# Nanobody design against a putative transcriptional regulator

The target is a putative transcriptional regulator from Synechococcus sp. PCC 7502.

Target sequence: MVTSHQSAKLIKELRYRLGMTQEQFAVQLGVTVSAVNRWENGKVQPSPLALRAMEYLANKDHAMADA

Starting nanobody, numbered sequentially along its chain: EVQLQASGGGLVQAGGSLRLSCAASGRTSSILATAWFRQAPGKEREFVTAISFLTGRTSYTDSVKGRFTISRDNAKNTVYLEMNSLKPEDTAVYYCATAKSVRDRLWRVEGRYDYWGQGTQVTVSS

This is the structural model for those sequences.
């Protein structure tokens, strides 16, 4: 079970690993920059759909590094 | 730059229980999944279970479903494997491994895991 504080650190680390601003990250996930900001500050837990999108994005980056 | 310590193994009679721990140190914020694999003598290492750190989704190999439970304690950077109703065929060295990415179809693939612990022995006597 993932809490909002657990997610906040993981999300911020993922965004940094991808080299994205909060705005760029929001565009990739189809959400507002405000939503990303609230996630990263531990204010709200992302939806299950948003979390799945982040997993996809993390896998895409890993595959590109392998190329 | 992630170090993993697997512990909690031992000798137990069939039907018994054990809890394994996988403690992570180093750059733990980069971890997005942890899995347990096991290797019995003379056999290839096989997938047991995994948990996604983003979604909390879990996957289990068929032979352990209903008996094993993977869980995570975020406060301690530790993943647990609770093993109940143990059988002699569960005898193996159990390894934990972590990944920086999660991909559904590759979740069971050893090559997707970036860091590995040294393993802990579980022996189930009949």
């Amino acid at each position: 079970m993932v809490t909002s504080h657990q997610s906040a650190k993981l999300i911020k680390e993922l965004r940094y690993r991808l080299g994205m601003t909060q705005e760029q990250f929001a565009v990739q996930l189809g959400v507002t920059v405000s939503a990303v900001n609230r996630w990263e500050n531990g204010k709200v837990q992302p939806s299950p759909l948003a979390l799945r999108a982040m997993e996809y994005l993390a896998n895409k980056d890993h595959a590109m590094a392998d190329a | 730059e992630v170090q993993l310590q697997a512990s909690g193994g031992g000798l137990v009679q069939a039907g018994g229980s054990l809890r394994l721990s996988c403690a992570a140190s180093g750059r733990t914020s980069s971890i997005l999944a942890t899995a347990w694999f096991r290797q019995a003598p003379g056999k290839e290492r096989e997938f047991v279970t995994a948990i996604s750190f983003l979604t909390g989704r879990t996957s289990y190999t068929d032979s352990v479903k209903g008996r094993f439970t993977i869980s995570r304690d975020n406060a301690k950077n530790t993943v647990y494997l609770e093993m109940n109703s143990l059988k002699p065929e569960d005898t193996a060295v159990y390894y934990c491994a972590t990944a920086k990415s999660v991909r559904d179809r590759l979740w069971r693939v050893e090559g997707r895991y970036d860091y590995w612990g040294q393993g802990t022995q579980v022996t189930v006597s009949s």

All structures and binding effects here are computed, and would need experiments to confirm them.

## CDR2 and CDR1 at the target's glutamates

The binder substitution R57S ranks worse than the starting design, which is the first reference. In CDR2, R57 forms a salt bridge with target E55 and rests against target R52 despite their like charges. The variant has no reliable pose, but serine is uncharged and probably too short to replace either contact.

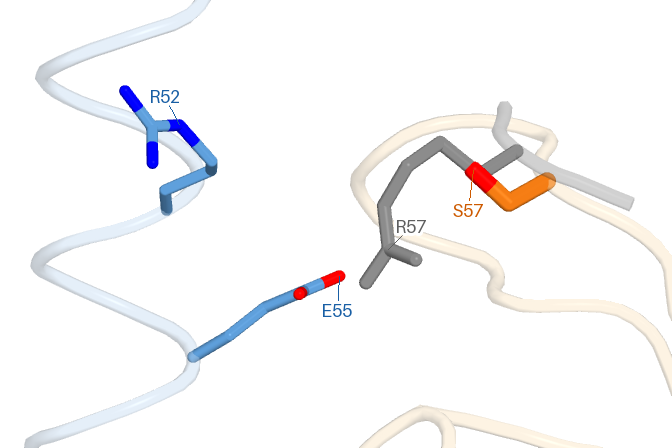
R57S beside target R52 and E55, with the old side chain gray, the new one orange and target residues blue. Here and below, any dashes link polar atoms that lie close in one sampled model; the text follows the consensus of the predictions, so the two can differ.

S52D, also in CDR2, is predicted to weaken binding. The serine hydrogen-bonds to target E55. The new contacts are uncertain, though aspartate would plausibly turn that pairing into repulsion between two negative charges.

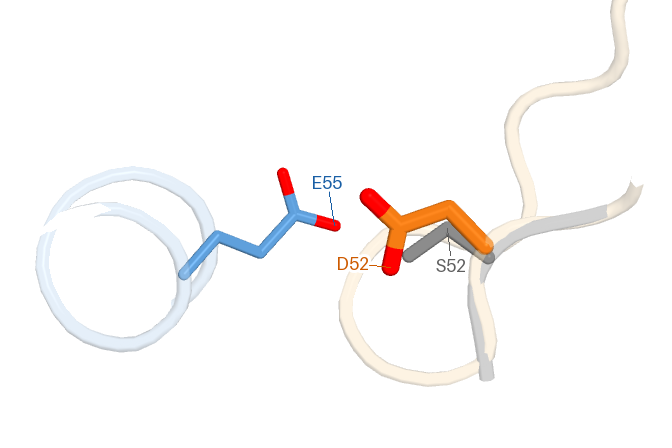
S52D laid onto the reference pose, near target E55.

In CDR1, R27H scores about level with the reference and is not kept. A salt bridge with target E13 becomes a hydrogen bond, suggesting that either kind of polar contact can serve here.

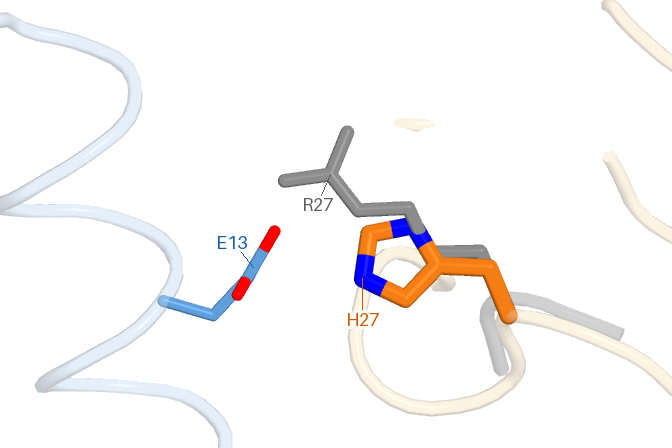
R27H next to target E13.

L32Y/G56E/R57K is computed to be unfavorable. Binder L32 in CDR1 only grazes target L10, R17 and A58, while G56 in CDR2 brushes target V2. Tyrosine may crowd the site, or lysine may reproduce arginine's contacts poorly, but no dependable pose emerges and the three effects cannot be separated.

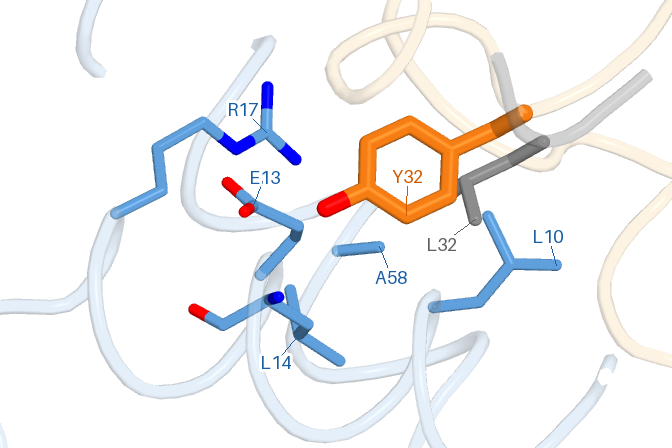
L32Y among target L10, E13, L14, R17 and A58.

## CDR2 and CDR3 along the target's helices

L54Q/T55N/R103F scores below the reference. Binder L54 sits against target L10, M54 and E55, and T55 meets target L51, R52 and E55, hydrogen-bonding to the last. In CDR3, R103 has a backbone hydrogen bond with target N59. The variant cannot be placed reliably; one possibility is that two polar amides suit this partly hydrophobic patch poorly.

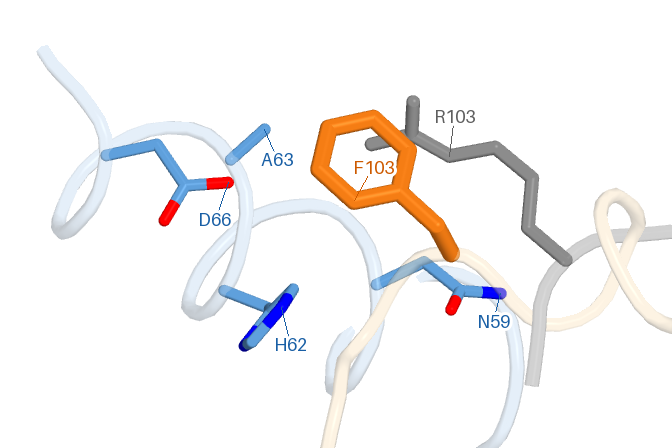
R103F laid onto the reference pose, with target N59, H62, A63 and D66.

R57Y is inferior by the score. Its pose is unresolved, but tyrosine offers bulk without the charge needed for a salt bridge to target E55. Together with R57S, this suggests that the charge matters.

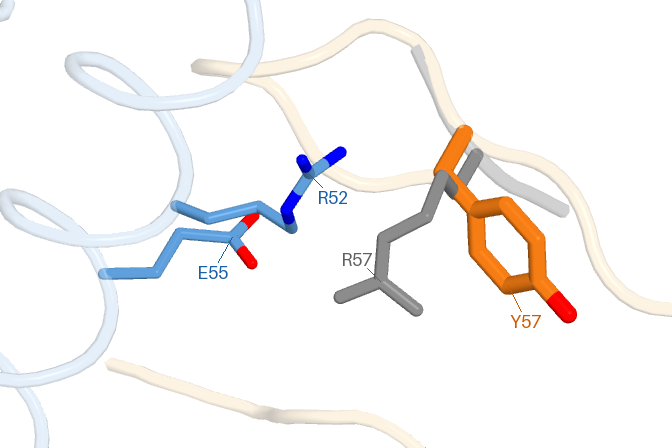
R57Y beside target R52 and E55.

The CDR3 variant K100L/S101V/R103L ranks worse. In the reference, K100 and R103 make backbone hydrogen bonds with target R17 and N59 respectively, and S101 lies against target N59 and H62. Three hydrophobic side chains may be a poor match for these polar surroundings, although there is no trustworthy pose to check.

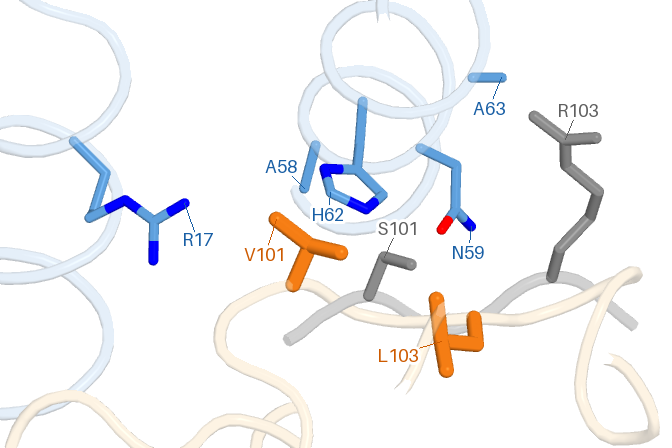
S101V and R103L with target R17, A58, N59, H62 and A63.

Weaker binding is predicted for S29P/L54F/D104R, which spans all three CDRs. Binder S29 contacts target E13, and D104 forms a salt bridge with target R52 while lying near the like-charged E55. With the pose uncertain, the cause could be a constrained CDR1, an oversized ring in the leucine's place or a positive charge facing target R52.

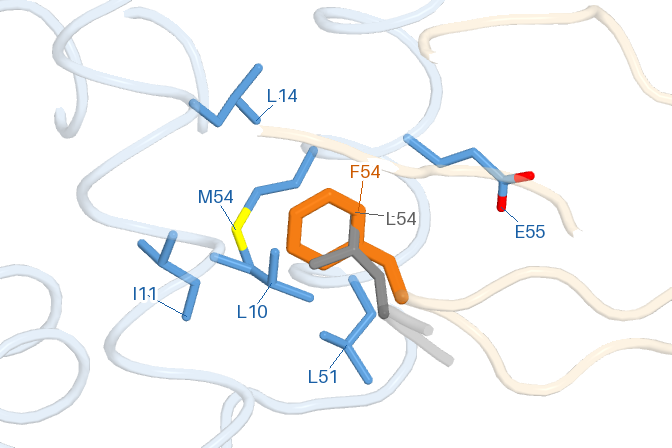
L54F among target L10, I11, L14, L51, M54 and E55.

## CDR3 and the target's C-terminal end

R103G is predicted to strengthen binding and becomes the reference. Glycine retains only a light contact with target N59, and binder D104 loses its salt bridge to target R52. Meanwhile, binder S101 and framework N74 gain hydrogen bonds to target H62 and Q6 respectively. A smaller, more flexible residue may let the loop settle more comfortably.

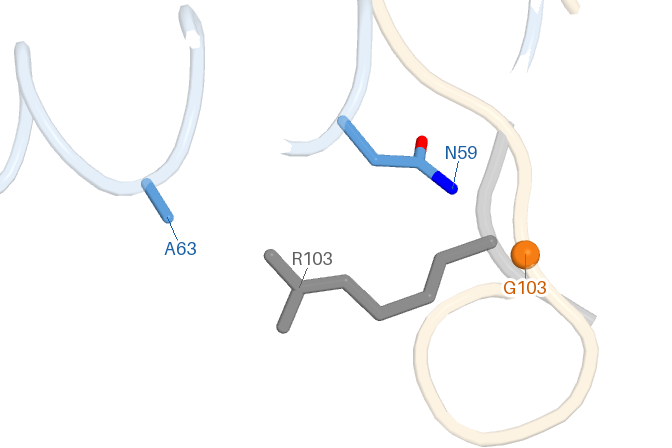
R103G near target N59 and A63.

R112D scores far below this new reference. In CDR3, R112 forms a salt bridge with target D66 and both touches and hydrogen-bonds to target H62. Aspartate could forfeit these contacts and repel D66, though its placement is unresolved.

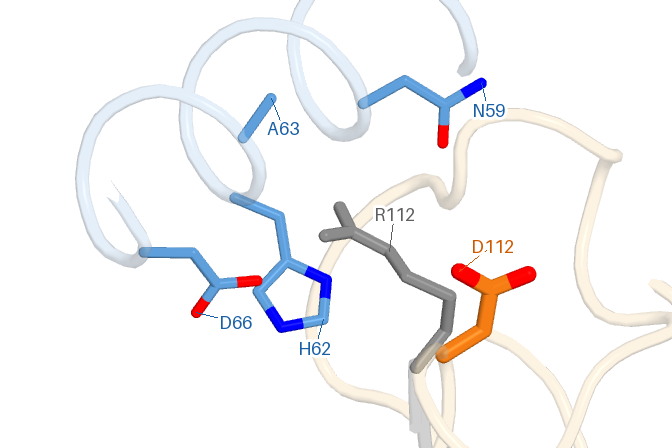
R112D laid onto the reference pose, with target N59, H62, A63 and D66.

F53M/S101A/V109K ranks far better, and all three substitutions are carried forward. In CDR2, M53 brushes target V2 as well as L10, which the phenylalanine already grazed. Binder A101 stays against target H62 but gives up the serine's hydrogen bond and its contact with target N59. Position 109 has no lasting contact before or after, and binder N74 and D114 lose hydrogen bonds to target Q6 and H62. These contacts do not explain the gain.

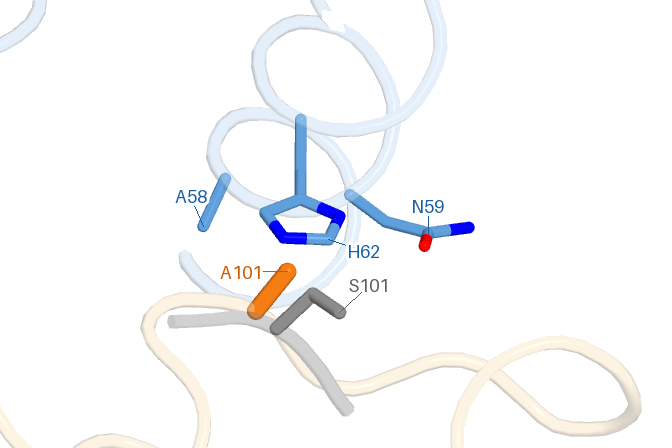
S101A beside target A58, N59 and H62.

A33L/E110I/R112D is computed to be strongly unfavorable. Binder positions 33, in CDR1, and 110, in CDR3, make no persistent target contact in either form. The salt bridge from position 112 to target D66 disappears, a plausible cost that a new contact between binder L32 and target L10 apparently does not offset.

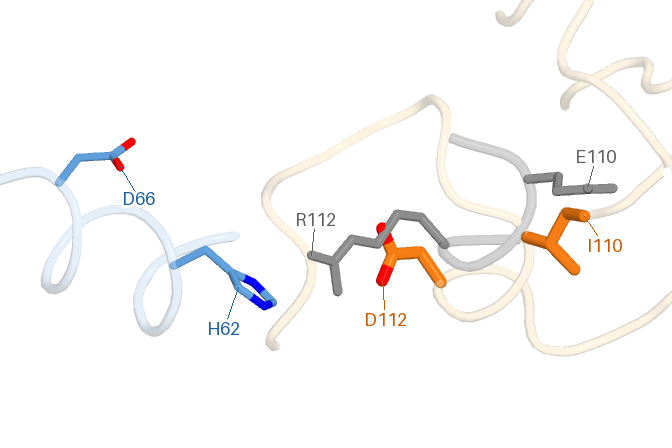
R112D and E110I with target H62 and D66.

W107T leaves the score essentially unchanged, so the reference stands. Neither tryptophan nor threonine at this CDR3 position engages the target consistently, which fits a neutral result.

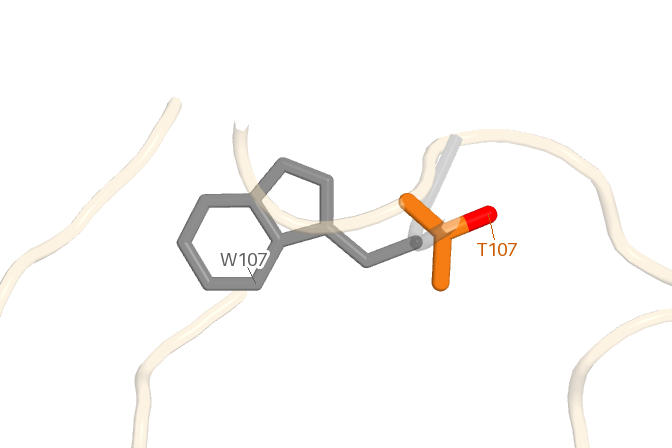
W107T, with no target residue close enough to be drawn.

W107T/E110I/R112D ranks about even with the reference and is not adopted. None of the three new side chains holds a target contact, and the salt bridge to target D66 is again lost. Its loss therefore seems tolerable in some settings, for reasons the contacts do not reveal.

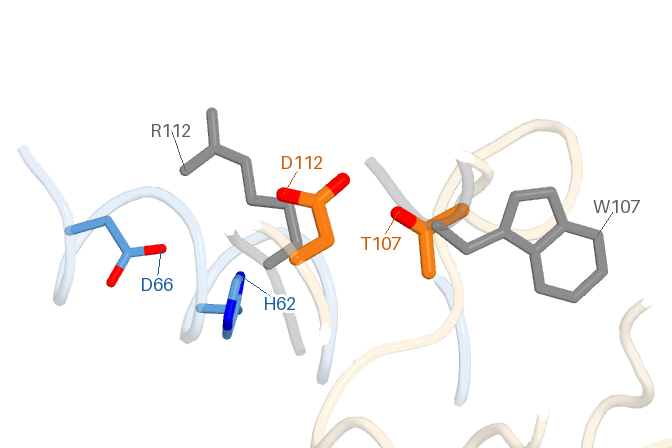
R112D and W107T with target H62 and D66.

## The helix carrying target E55 and N59

S52I is predicted to weaken binding greatly. Isoleucine lacks the hydroxyl with which serine can hydrogen-bond to target E55, and it adds branched bulk. No convincing pose is found, but this result and S52D both point to a need for a small, neutral hydrogen-bond donor.

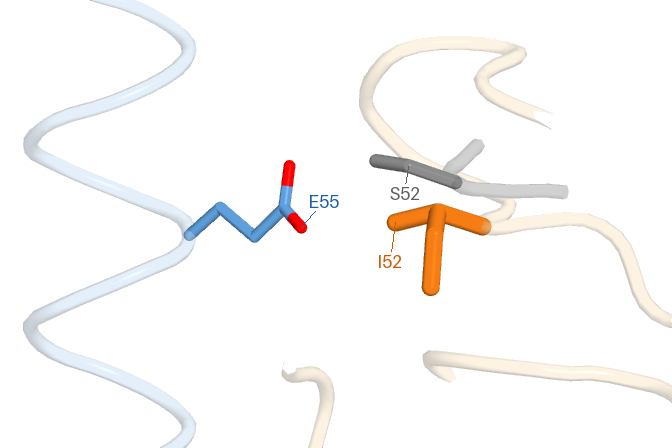
S52I next to target E55.

S52L/R57L/G103Q is far inferior by the score. It removes the binder's hydrogen bond from S52 and salt bridge from R57 to target E55, and restores a side chain near target N59. Any of these could contribute, and the new arrangement is uncertain.

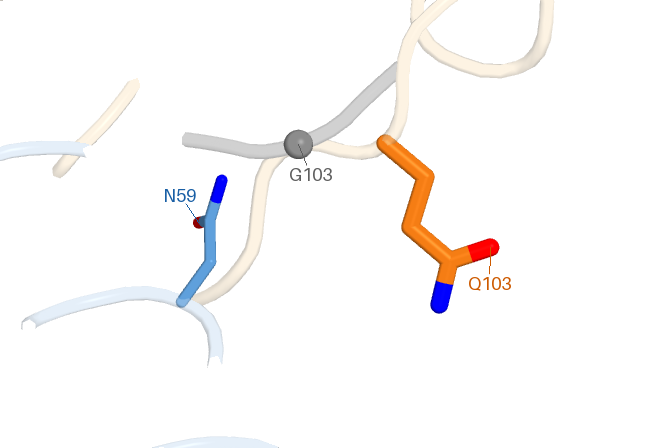
G103Q beside target N59.

## The target's tail and neighboring helices

A33L/W107T/R112D scores above the reference and replaces it. Binder D112 gives up the salt bridge to target D66, instead resting against target M64 and hydrogen-bonding to the backbone of A65. Binder T107 and A101 also meet target M64, and K109 reaches target A65. This broader hold on the tail may explain the gain. It appears to depend on the combination, since W107T alone is neutral and R112D alone is strongly unfavorable in an earlier reference.

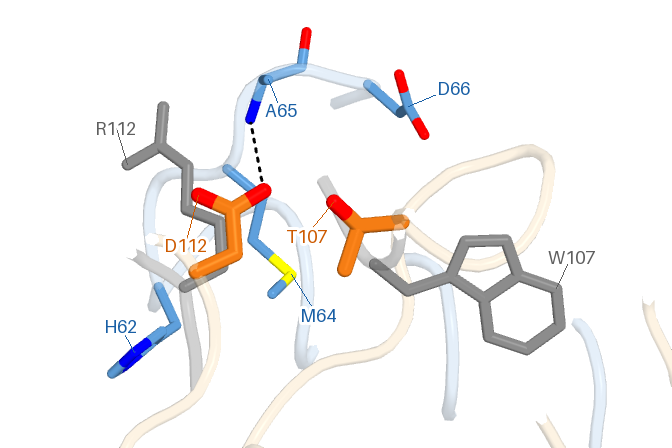
R112D and W107T with target H62, M64, A65 and D66.

K100D is computed to be unfavorable. The aspartate keeps the backbone hydrogen bond to target R17 and adds packing and a salt bridge there. However, the lysine's contact with target H62 goes, binder V102 and G103 lose backbone hydrogen bonds to target N59, and K109 leaves target A65. The new charge pair may draw CDR3 away from more valuable contacts.

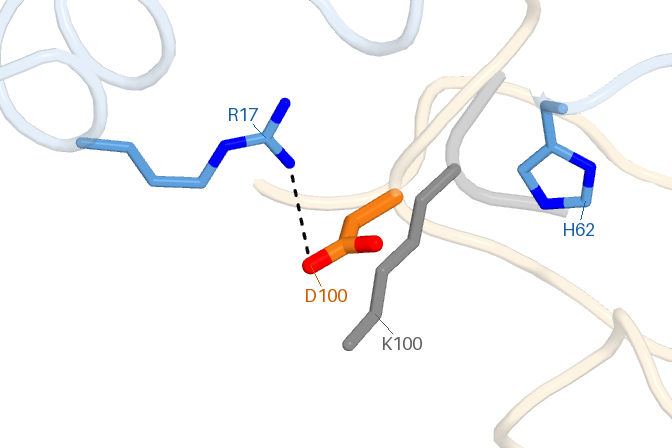
K100D with target R17 and H62.

S30V/M53F/L54R ranks far worse. Binder S30 only skims target E13 and R17, and M53 touches lightly too, whereas L54 is seated against target L10, M54 and E55. A charged arginine in that partly hydrophobic site is a likely problem, but the substitution is not tested alone and the pose is unreliable.

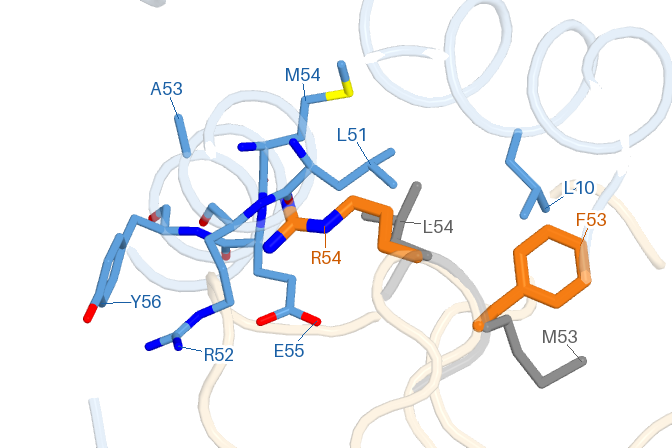
L54R and M53F laid onto the reference pose, with target L10 and L51 through Y56.

## The whole interface

The best design carries A33L/F53M/S101A/R103G/W107T/V109K/R112D. It ranks far better than the start, and its interface is predicted with confidence.

Final sequence: EVQLQASGGGLVQAGGSLRLSCAASGRTSSILLTAWFRQAPGKEREFVTAISMLTGRTSYTDSVKGRFTISRDNAKNTVYLEMNSLKPEDTAVYYCATAKAVGDRLTRKEGDYDYWGQGTQVTVSS

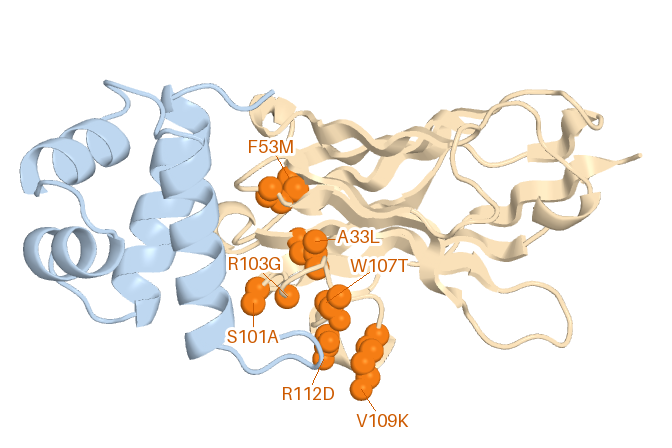
The final complex, with the target pale blue, the binder pale orange and side chains that differ from the start as orange spheres.

The predictions favor a CDR2 built around target E55: a small hydroxyl side chain at binder position 52 and arginine at 57. Binder L54 and T55 cover the adjoining patch of target L10, L51 and M54, although the case for keeping them rests on combined substitutions. In CDR1, either arginine or histidine at 27 can partner target E13.

In CDR3, the predictions favor glycine at 103, lysine over aspartate at 100, and intact backbone hydrogen bonds with target R17 and N59. Binder A101, T107, K109 and D112 engage the target's H62, M64 and A65, and are best treated as a set along with L33 and M53.

The changes to avoid are acidic or bulky residues at binder position 52, loss of the positive charge at 57, and probably polar or larger residues at 54. R112D is predicted to be tolerated only in the variants that also carry W107T, and an added salt bridge is not favored when it comes at the cost of CDR3's backbone hydrogen bonds.